Engineer: The target is putative uncharacterized protein YPL276W from Saccharomyces cerevisiae.

Target sequence: MSKGKVLLVLYEGGKHAEEQEKLLGCIENELGIRNFIEEQGYELVTTIDKDPEPTSTVDRELKDAEIVITTPFFPAYISRNRIAEAPNLKLCVTAGVGSDHVDLEAANERKITVTEVTGSNVVSVAEHVMATILVLIRNYNGGHQ

Starting minibinder: SSSSSSEMRRRAIRFFQERFREIEEAREDNGDDEAYEMALQELIAIFIALLFIIENNDDDDDN

Structure prediction before any mutation:
Amino acid sequence: MSKGKVLLVLYEGGKHAEEQEKLLGCIENELGIRNFIEEQGYELVTTIDKDPEPTSTVDRELKDAEIVITTPFFPAYISRNRIAEAPNLKLCVTAGVGSDHVDLEAANERKITVTEVTGSNVVSVAEHVMATILVLIRNYNGGHQ
Amino acid sequence: SSSSSSEMRRRAIRFFQERFREIEEAREDNGDDEAYEMALQELIAIFIALLFIIENNDDDDDN
Repeated sequence: MSKGKVLLVLYEGGKHAEEQEKLLGCIENELGIRNFIEEQGYELVTTIDKDPEPTSTVDRELKDAEIVITTPFFPAYISRNRIAEAPNLKLCVTAGVGSDHVDLEAANERKITVTEVTGSNVVSVAEHVMATILVLIRNYNGGHQ
Repeated sequence: SSSSSSEMRRRAIRFFQERFREIEEAREDNGDDEAYEMALQELIAIFIALLFIIENNDDDDDN
């Protein structure tokens, strides 16, 4: 029924989520993106249940996911077996350093894109994205500005 | 029409801008550099996923 599925493996913020409610990455704060994704006809599934293979929620939900997003301090291992069971998987994004949790040979055999976002340049990337996007909005909407 | 992808792109951009400013504000209030970096990494990863989705929706613009 949906156009596709995004699987987001998060961590529990617990007391931090109550104290720092503007943090996006913990399971308690995902609501900022859910409505947006679903309005486009895509399904967003979030989970903390990544182990053990093959019986976790990650194992069940990855089977028809197009995109999986993992975090560096709570990695879900994207093993050869998990990739073999996920025929629709096209993109693996790690929010942090490394791709050791992704079987790169298996991903390459399946033409799955694997990317990572590192802490050393995320501020620069975020500022560049904001600046580029702002220029595009103003130029694209020129008749209204 | 292409206006659907353009609208989705504009909304994704405003979502990113709003969340980035909220994360900066939280850093100024708390001074917790680890939480700040984690939040930025996650925001950017989500934004990459959104851009991927927008690109794939160009195949469905006939509806």

Analyst: All structures and binding outcomes here are computed predictions rather than measurements.

Engineer: What does the replacement E42Q do in the binder's second helix?

Analyst: E42 has no reliable contacts, since the starting design's placement is uncertain. The variant ranks higher and becomes the working design. Q42 hydrogen-bonds to the backbone of target G25 and packs against G25 and L31. Removing a charge probably suits this largely nonpolar site.

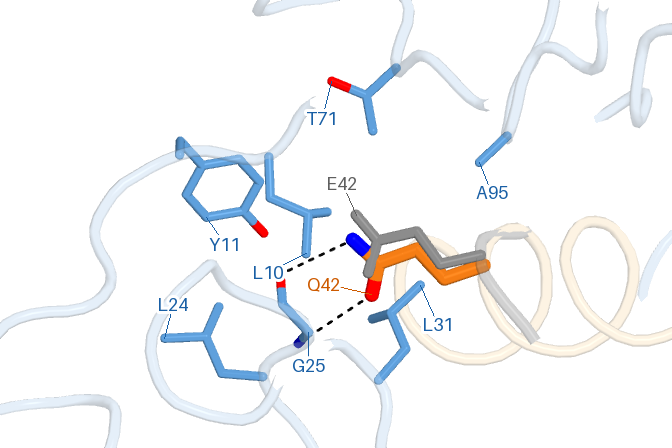
E42Q, with the old side chain gray, the new one orange, and target residues including G25 and L31 blue. Dashes in these pictures mark polar contacts in a single prediction; the text follows the consensus of the predictions, so the two can differ.

Engineer: And I54Q, further along that helix?

Analyst: I54 only grazes target Q40. This variant ranks lower. Q54 finds no steady partner, and the binder's first helix loses contacts with target F36, M130 and I137. Isoleucine may support the binder's own packing, as its faint target contact explains little.

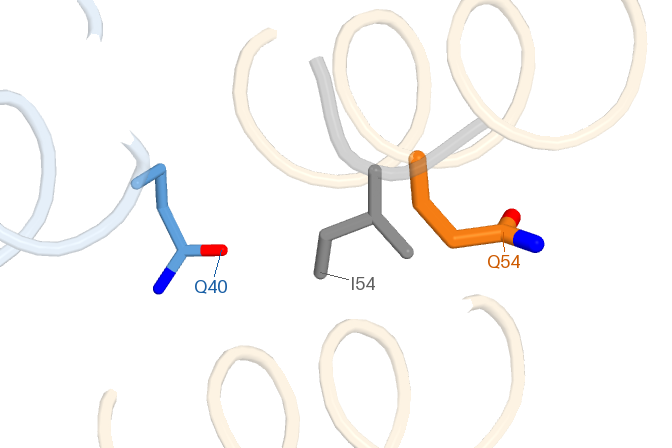
I54Q beside target Q40.

Engineer: What about F15W, in the first helix?

Analyst: F15 rests on target G32 and I33. The ranking hardly moves, so phenylalanine stays. W15 packs against target L31 and I33 and hydrogen-bonds to the L31 backbone, but gains and losses elsewhere may cancel out.

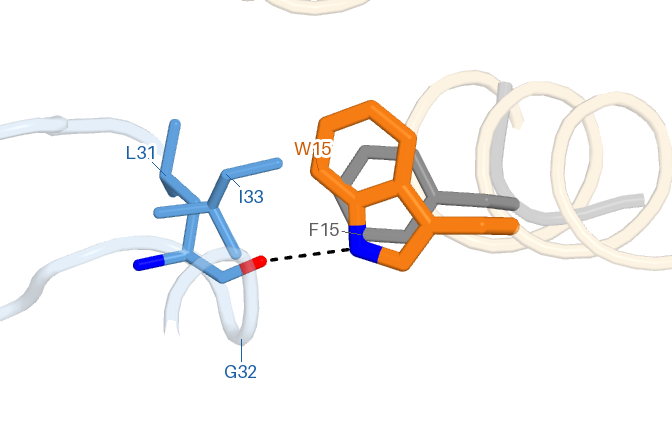
F15W with target L31, G32 and I33.

Engineer: How does I46F fare in the second helix?

Analyst: I46 touches target L31 and I33. The variant ranks about level and is set aside. The ring also reaches target L8, while binder F16 and F20 lose contacts, possibly offsetting that gain.

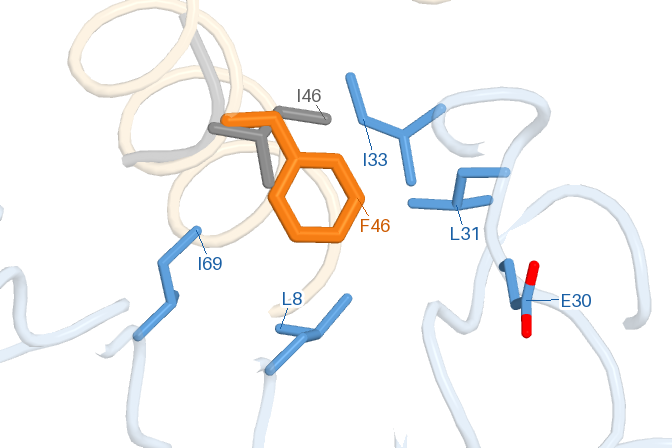
I46F with target L8, L31 and I33.

Engineer: Suppose M8N, M38K, I44T and F52Y come together?

Analyst: In the first helix, M8 touches target Q40. In the second, M38 meets target F73, I44 meets V117 and V125, and F52 meets I67, K90 and L91. The combination ranks higher, and all four enter the working design.

The pose shifts. N8 only brushes its partner, K38 and T44 keep theirs, and Y52 trades target K90 for I137. Binder F20, Y36 and A39 gain contacts too. The new seating may be what helps, but no single replacement can take the credit.

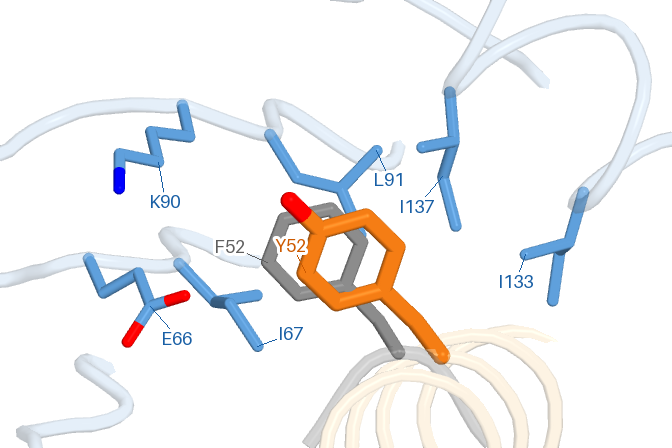
F52Y with target I67, K90, L91 and I137.

Engineer: On that background, what does I46Y do?

Analyst: I46 now lies against target L8 and I33. The rank is essentially unchanged, and isoleucine stays. Tyrosine adds target L31 and I69, but the binder moves and loses other contacts, which may balance the extra packing.

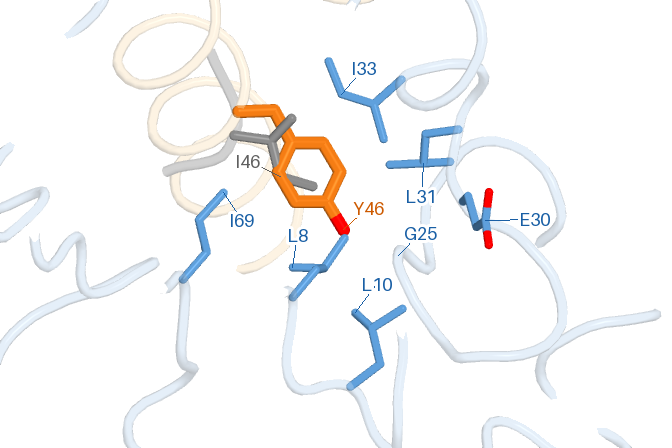
I46Y among target L8, L31, I33 and I69.

Engineer: What of F15W, N30T, L51M and I54V together?

Analyst: First-helix F15 touches target F36, and N30 grazes target Q20. Second-helix L51 and I54 meet target M130 and Q40, respectively. This set ranks slightly lower and is dropped. In a shifted pose, W15 hydrogen-bonds to the target's L31 backbone, T30 packs against its Q20 and V54 against its F36, while M51 has no steady partner. Losing the leucine's packing may contribute, though it isn't isolated.

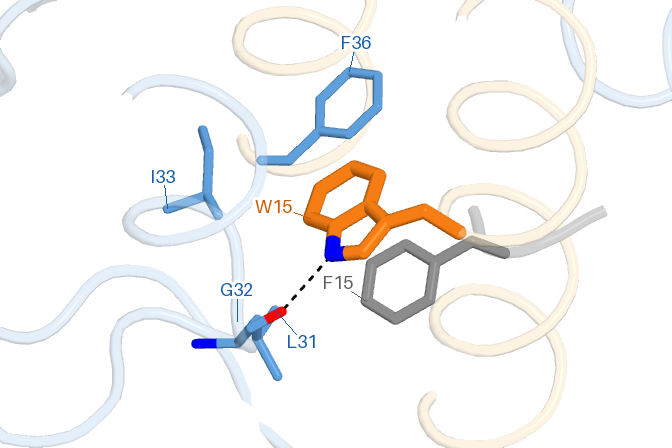
F15W near target L31 and F36.

Engineer: And I13F with K38M, A39K and E55F?

Analyst: First-helix I13 has no stable contact. In the second helix, K38 touches target F73, A39 touches L24, and E55 skims L134. The variant ranks lower. Both phenylalanines reach target I133, with F55 also covering L136, I137 and Y140. M38 adds target L23, and K39 forms a salt bridge with target E30. However, the pose shifts and binder F20, I23 and Y36 lose contacts, so the local gains may cost overall fit.

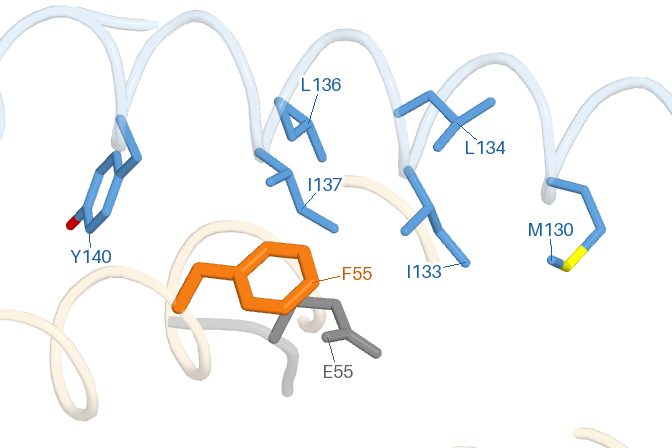
E55F with target I133, L136, I137 and Y140.

Engineer: What happens with N57Q, late in the second helix?

Analyst: N57 lightly touches target K3 and Q40. The variant ranks about the same and isn't kept. Q57 hydrogen-bonds to the target's Q40 backbone, but binder Q42 loses its bond to target G25, perhaps an even trade.

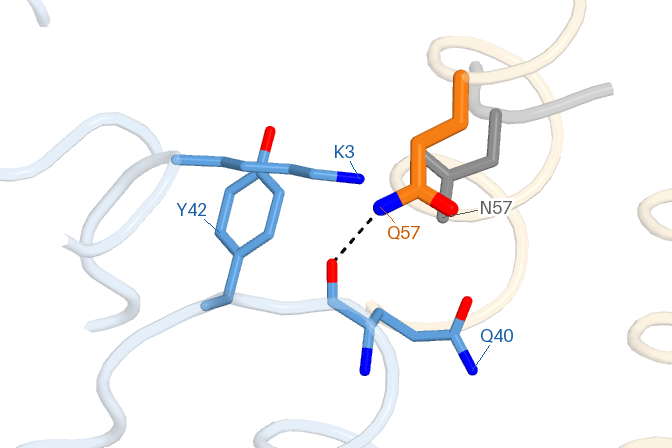
N57Q near target K3, Q40 and Y42.

Engineer: How about F15S, K38W, Q42V and Y52H?

Analyst: Binder F15 meets target F36, K38 meets F73, Q42 meets G25 and A95, and Y52 meets I67, L91 and I137. It is roughly a tie, so the working design stands. S15 retains its partner, W38 adds target Y11, and H52 hydrogen-bonds to target E66. V42 packs against target G25, L31 and A95 without glutamine's hydrogen bond, hinting that the bond is dispensable, although the other replacements could be compensating.

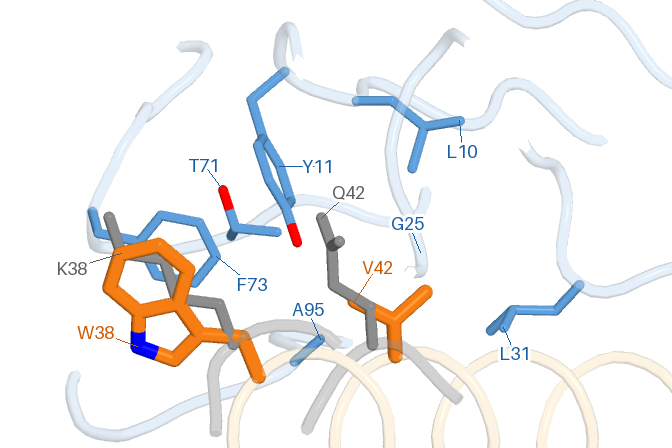
Q42V and K38W with target Y11, G25, F73 and A95.

Engineer: And K38A alone?

Analyst: K38 lies against target F73. Alanine ranks lower. It still touches F73, but the binder shifts and its F20, Y36 and A39 lose contacts. A longer side chain against that ring may help seat the helix.

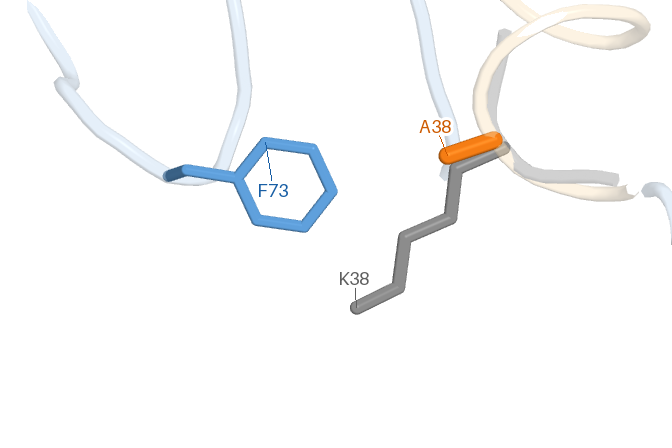
K38A beside target F73, with the old binder laid onto the new pose.

Engineer: What does I46W give?

Analyst: I46 contacts target L8 and I33. Tryptophan leaves the rank about where it is and isn't adopted. It adds target L10, G25, E30, L31 and I69, while the pose moves and other contacts go. All three aromatics tried here broaden the contact without improving the rank, suggesting that isoleucine is enough.

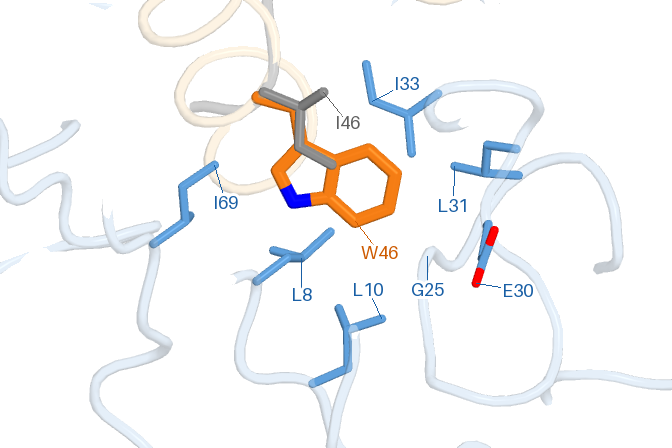
I46W among target L8, L10, L31, I33 and I69.

Engineer: What about Q42M?

Analyst: Q42 packs against target G25 and A95 and hydrogen-bonds to the G25 backbone. Methionine ranks higher and joins the working design. It gives up the bond, keeps both packing partners and reaches target L8 and L10. A flexible, nonpolar chain probably matches these leucines better than an amide or a carboxylate does.

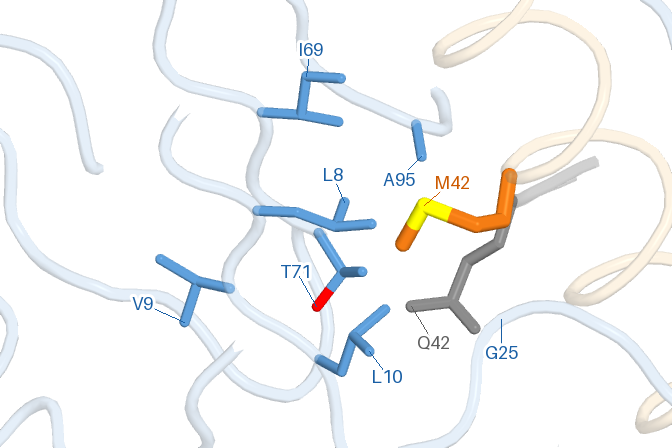
Q42M with target L8, L10, G25 and A95.

Engineer: How does T44V compare?

Analyst: T44 touches target V117. The two designs rank about equally, and threonine remains. Valine, similar in shape but without the hydroxyl, adds target V122 and V125. The contacts don't explain why that plausible match brings no gain.

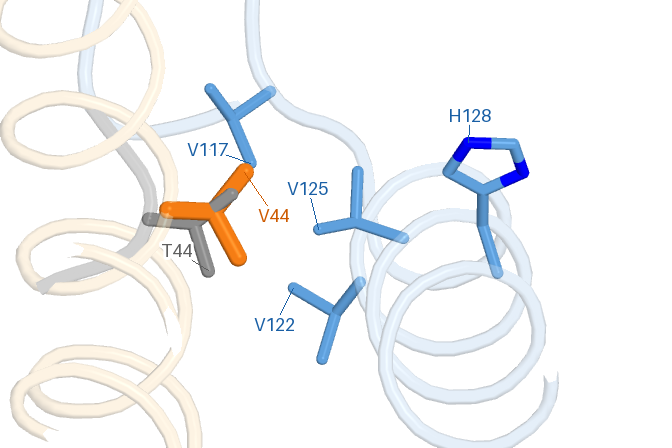
T44V with target V117, V122 and V125.

Engineer: And E55I?

Analyst: E55 just brushes target L136. There is no real change in rank, so glutamate stays. I55 packs against target I137, but binder Y36 and L43 lose contacts. As with the set containing phenylalanine here, extra nonpolar contact seems to come at a cost elsewhere.

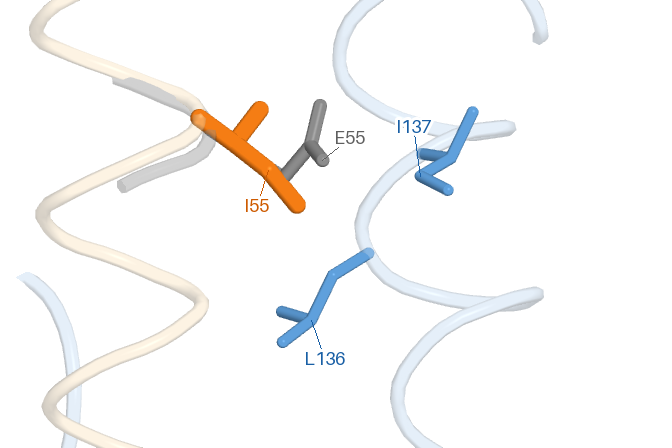
E55I beside target L136 and I137.

Engineer: What if the second helix takes A35L, M42E, L51M and D61A?

Analyst: A35 touches target H16, M42 sits among target L8, L10, G25 and A95, and L51 meets target I133 and L136. D61 has no steady partner. Together the replacements rank lower, and the pose shifts. L35 adds target L24, while neither M51 nor A61 holds a contact. E42 hydrogen-bonds to the target's G25 backbone but loses both leucines. Returning a charge to that pocket is a likely cause, consistent with E42Q, though L51M may also matter.

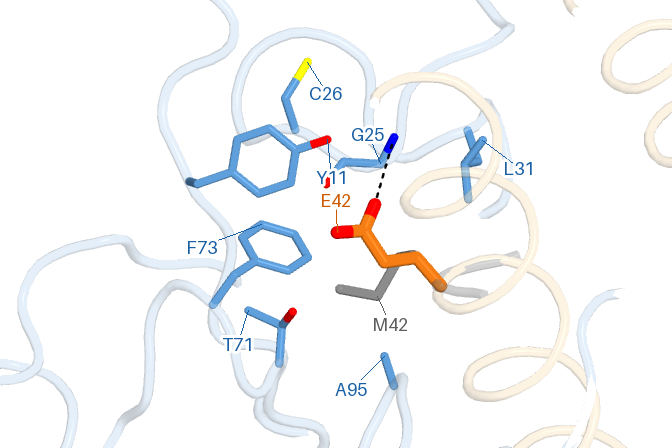
M42E with target Y11, G25 and A95.

Engineer: What does F20Q do in the first helix?

Analyst: F20 leans on target V122 and V125. This variant ranks higher and becomes the working design. Binder Q20 still packs against V122 and now hydrogen-bonds to its backbone. Binder I13 and Q17 gain contact with target V123, and F16 with V122. The amide probably satisfies an exposed backbone group at the start of that target helix, which phenylalanine cannot do.

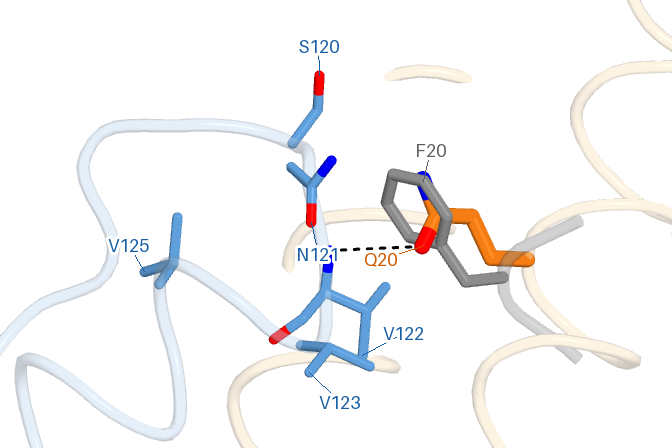
F20Q with target V122, V123 and V125.

Engineer: And D59A, near the binder's C-terminus?

Analyst: D59 forms a salt bridge with target R138. The rank holds about steady, and aspartate is retained. A59 has no lasting contact, suggesting that the bridge adds little to predicted binding.

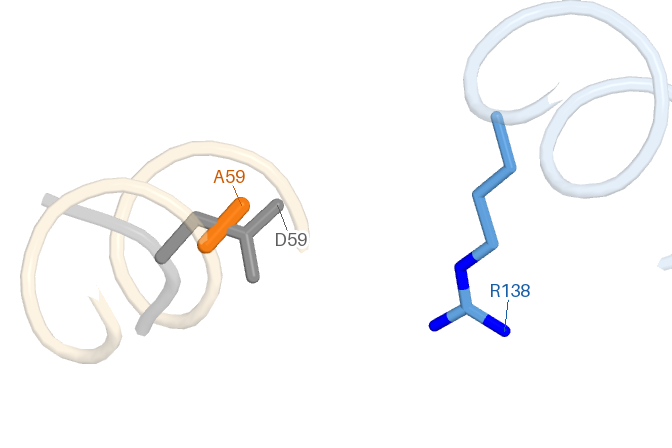
D59A beside target R138.

Engineer: How do N8T, F15V, D33L and I53L fare?

Analyst: N8 grazes target Q40, and F15 covers target G32, I33 and F36. D33, in the binder's loop, has no steady partner, while second-helix I53 meets target Q40, Y42 and I67. The variant ranks about level and isn't carried forward. T8 packs against target Q40, V15 keeps only F36, and L33 stays free. L53 retains target Y42 and I67, with a hydrogen bond from its own backbone to Y42. Small gains and losses may cancel.

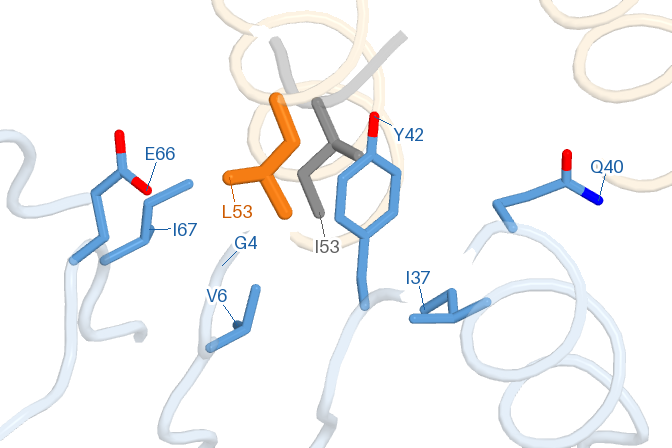
I53L with target Q40, Y42 and I67.

Engineer: Which design is best overall?

Analyst: The one carrying M8N, F20Q, M38K, E42M, I44T and F52Y. It ranks far higher than the start, and its interface is predicted with confidence.

Final sequence: SSSSSSENRRRAIRFFQERQREIEEAREDNGDDEAYEKALQMLTAIFIALLYIIENNDDDDDN

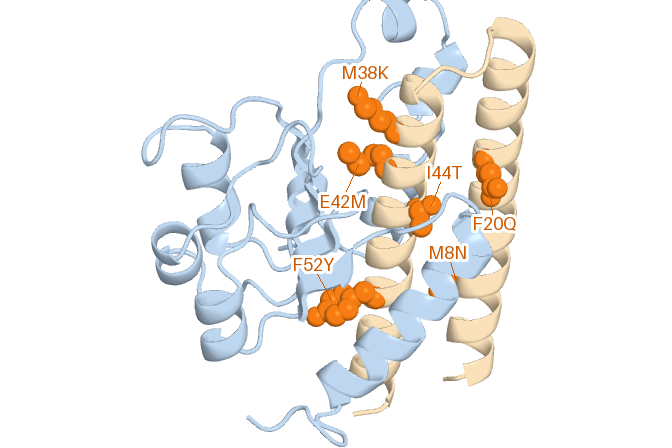
The whole final complex, with the target pale blue, the binder pale orange, and side chains that differ from the start as orange spheres.

Engineer: So what does this target want from a binder?

Analyst: The predictions favor a largely nonpolar face on the second helix. Position 42 does best uncharged, with methionine against target L8 and A95. Binder I46 meets target L8 and I33, while F47, I48 and L51 line the target helix from V122 to M130. Binder Y52 and I53 cover target I67, with the tyrosine also hydrogen-bonding to target E66. Lysine is favored over alanine at 38, against target F73, and isoleucine over glutamine at 54, beside target Q40.

On the first helix, they favor glutamine at 20, bonding to the target's V122 backbone. Binder F15 covers target G32, I33 and F36, though that position appears tolerant.

They argue against glutamate at 42 and, less surely, methionine at 51, which appears only in combinations. Aromatics at 46 and isoleucine at 55 bring no predicted gain, so added contact is best judged alongside what the rest of the interface gives up.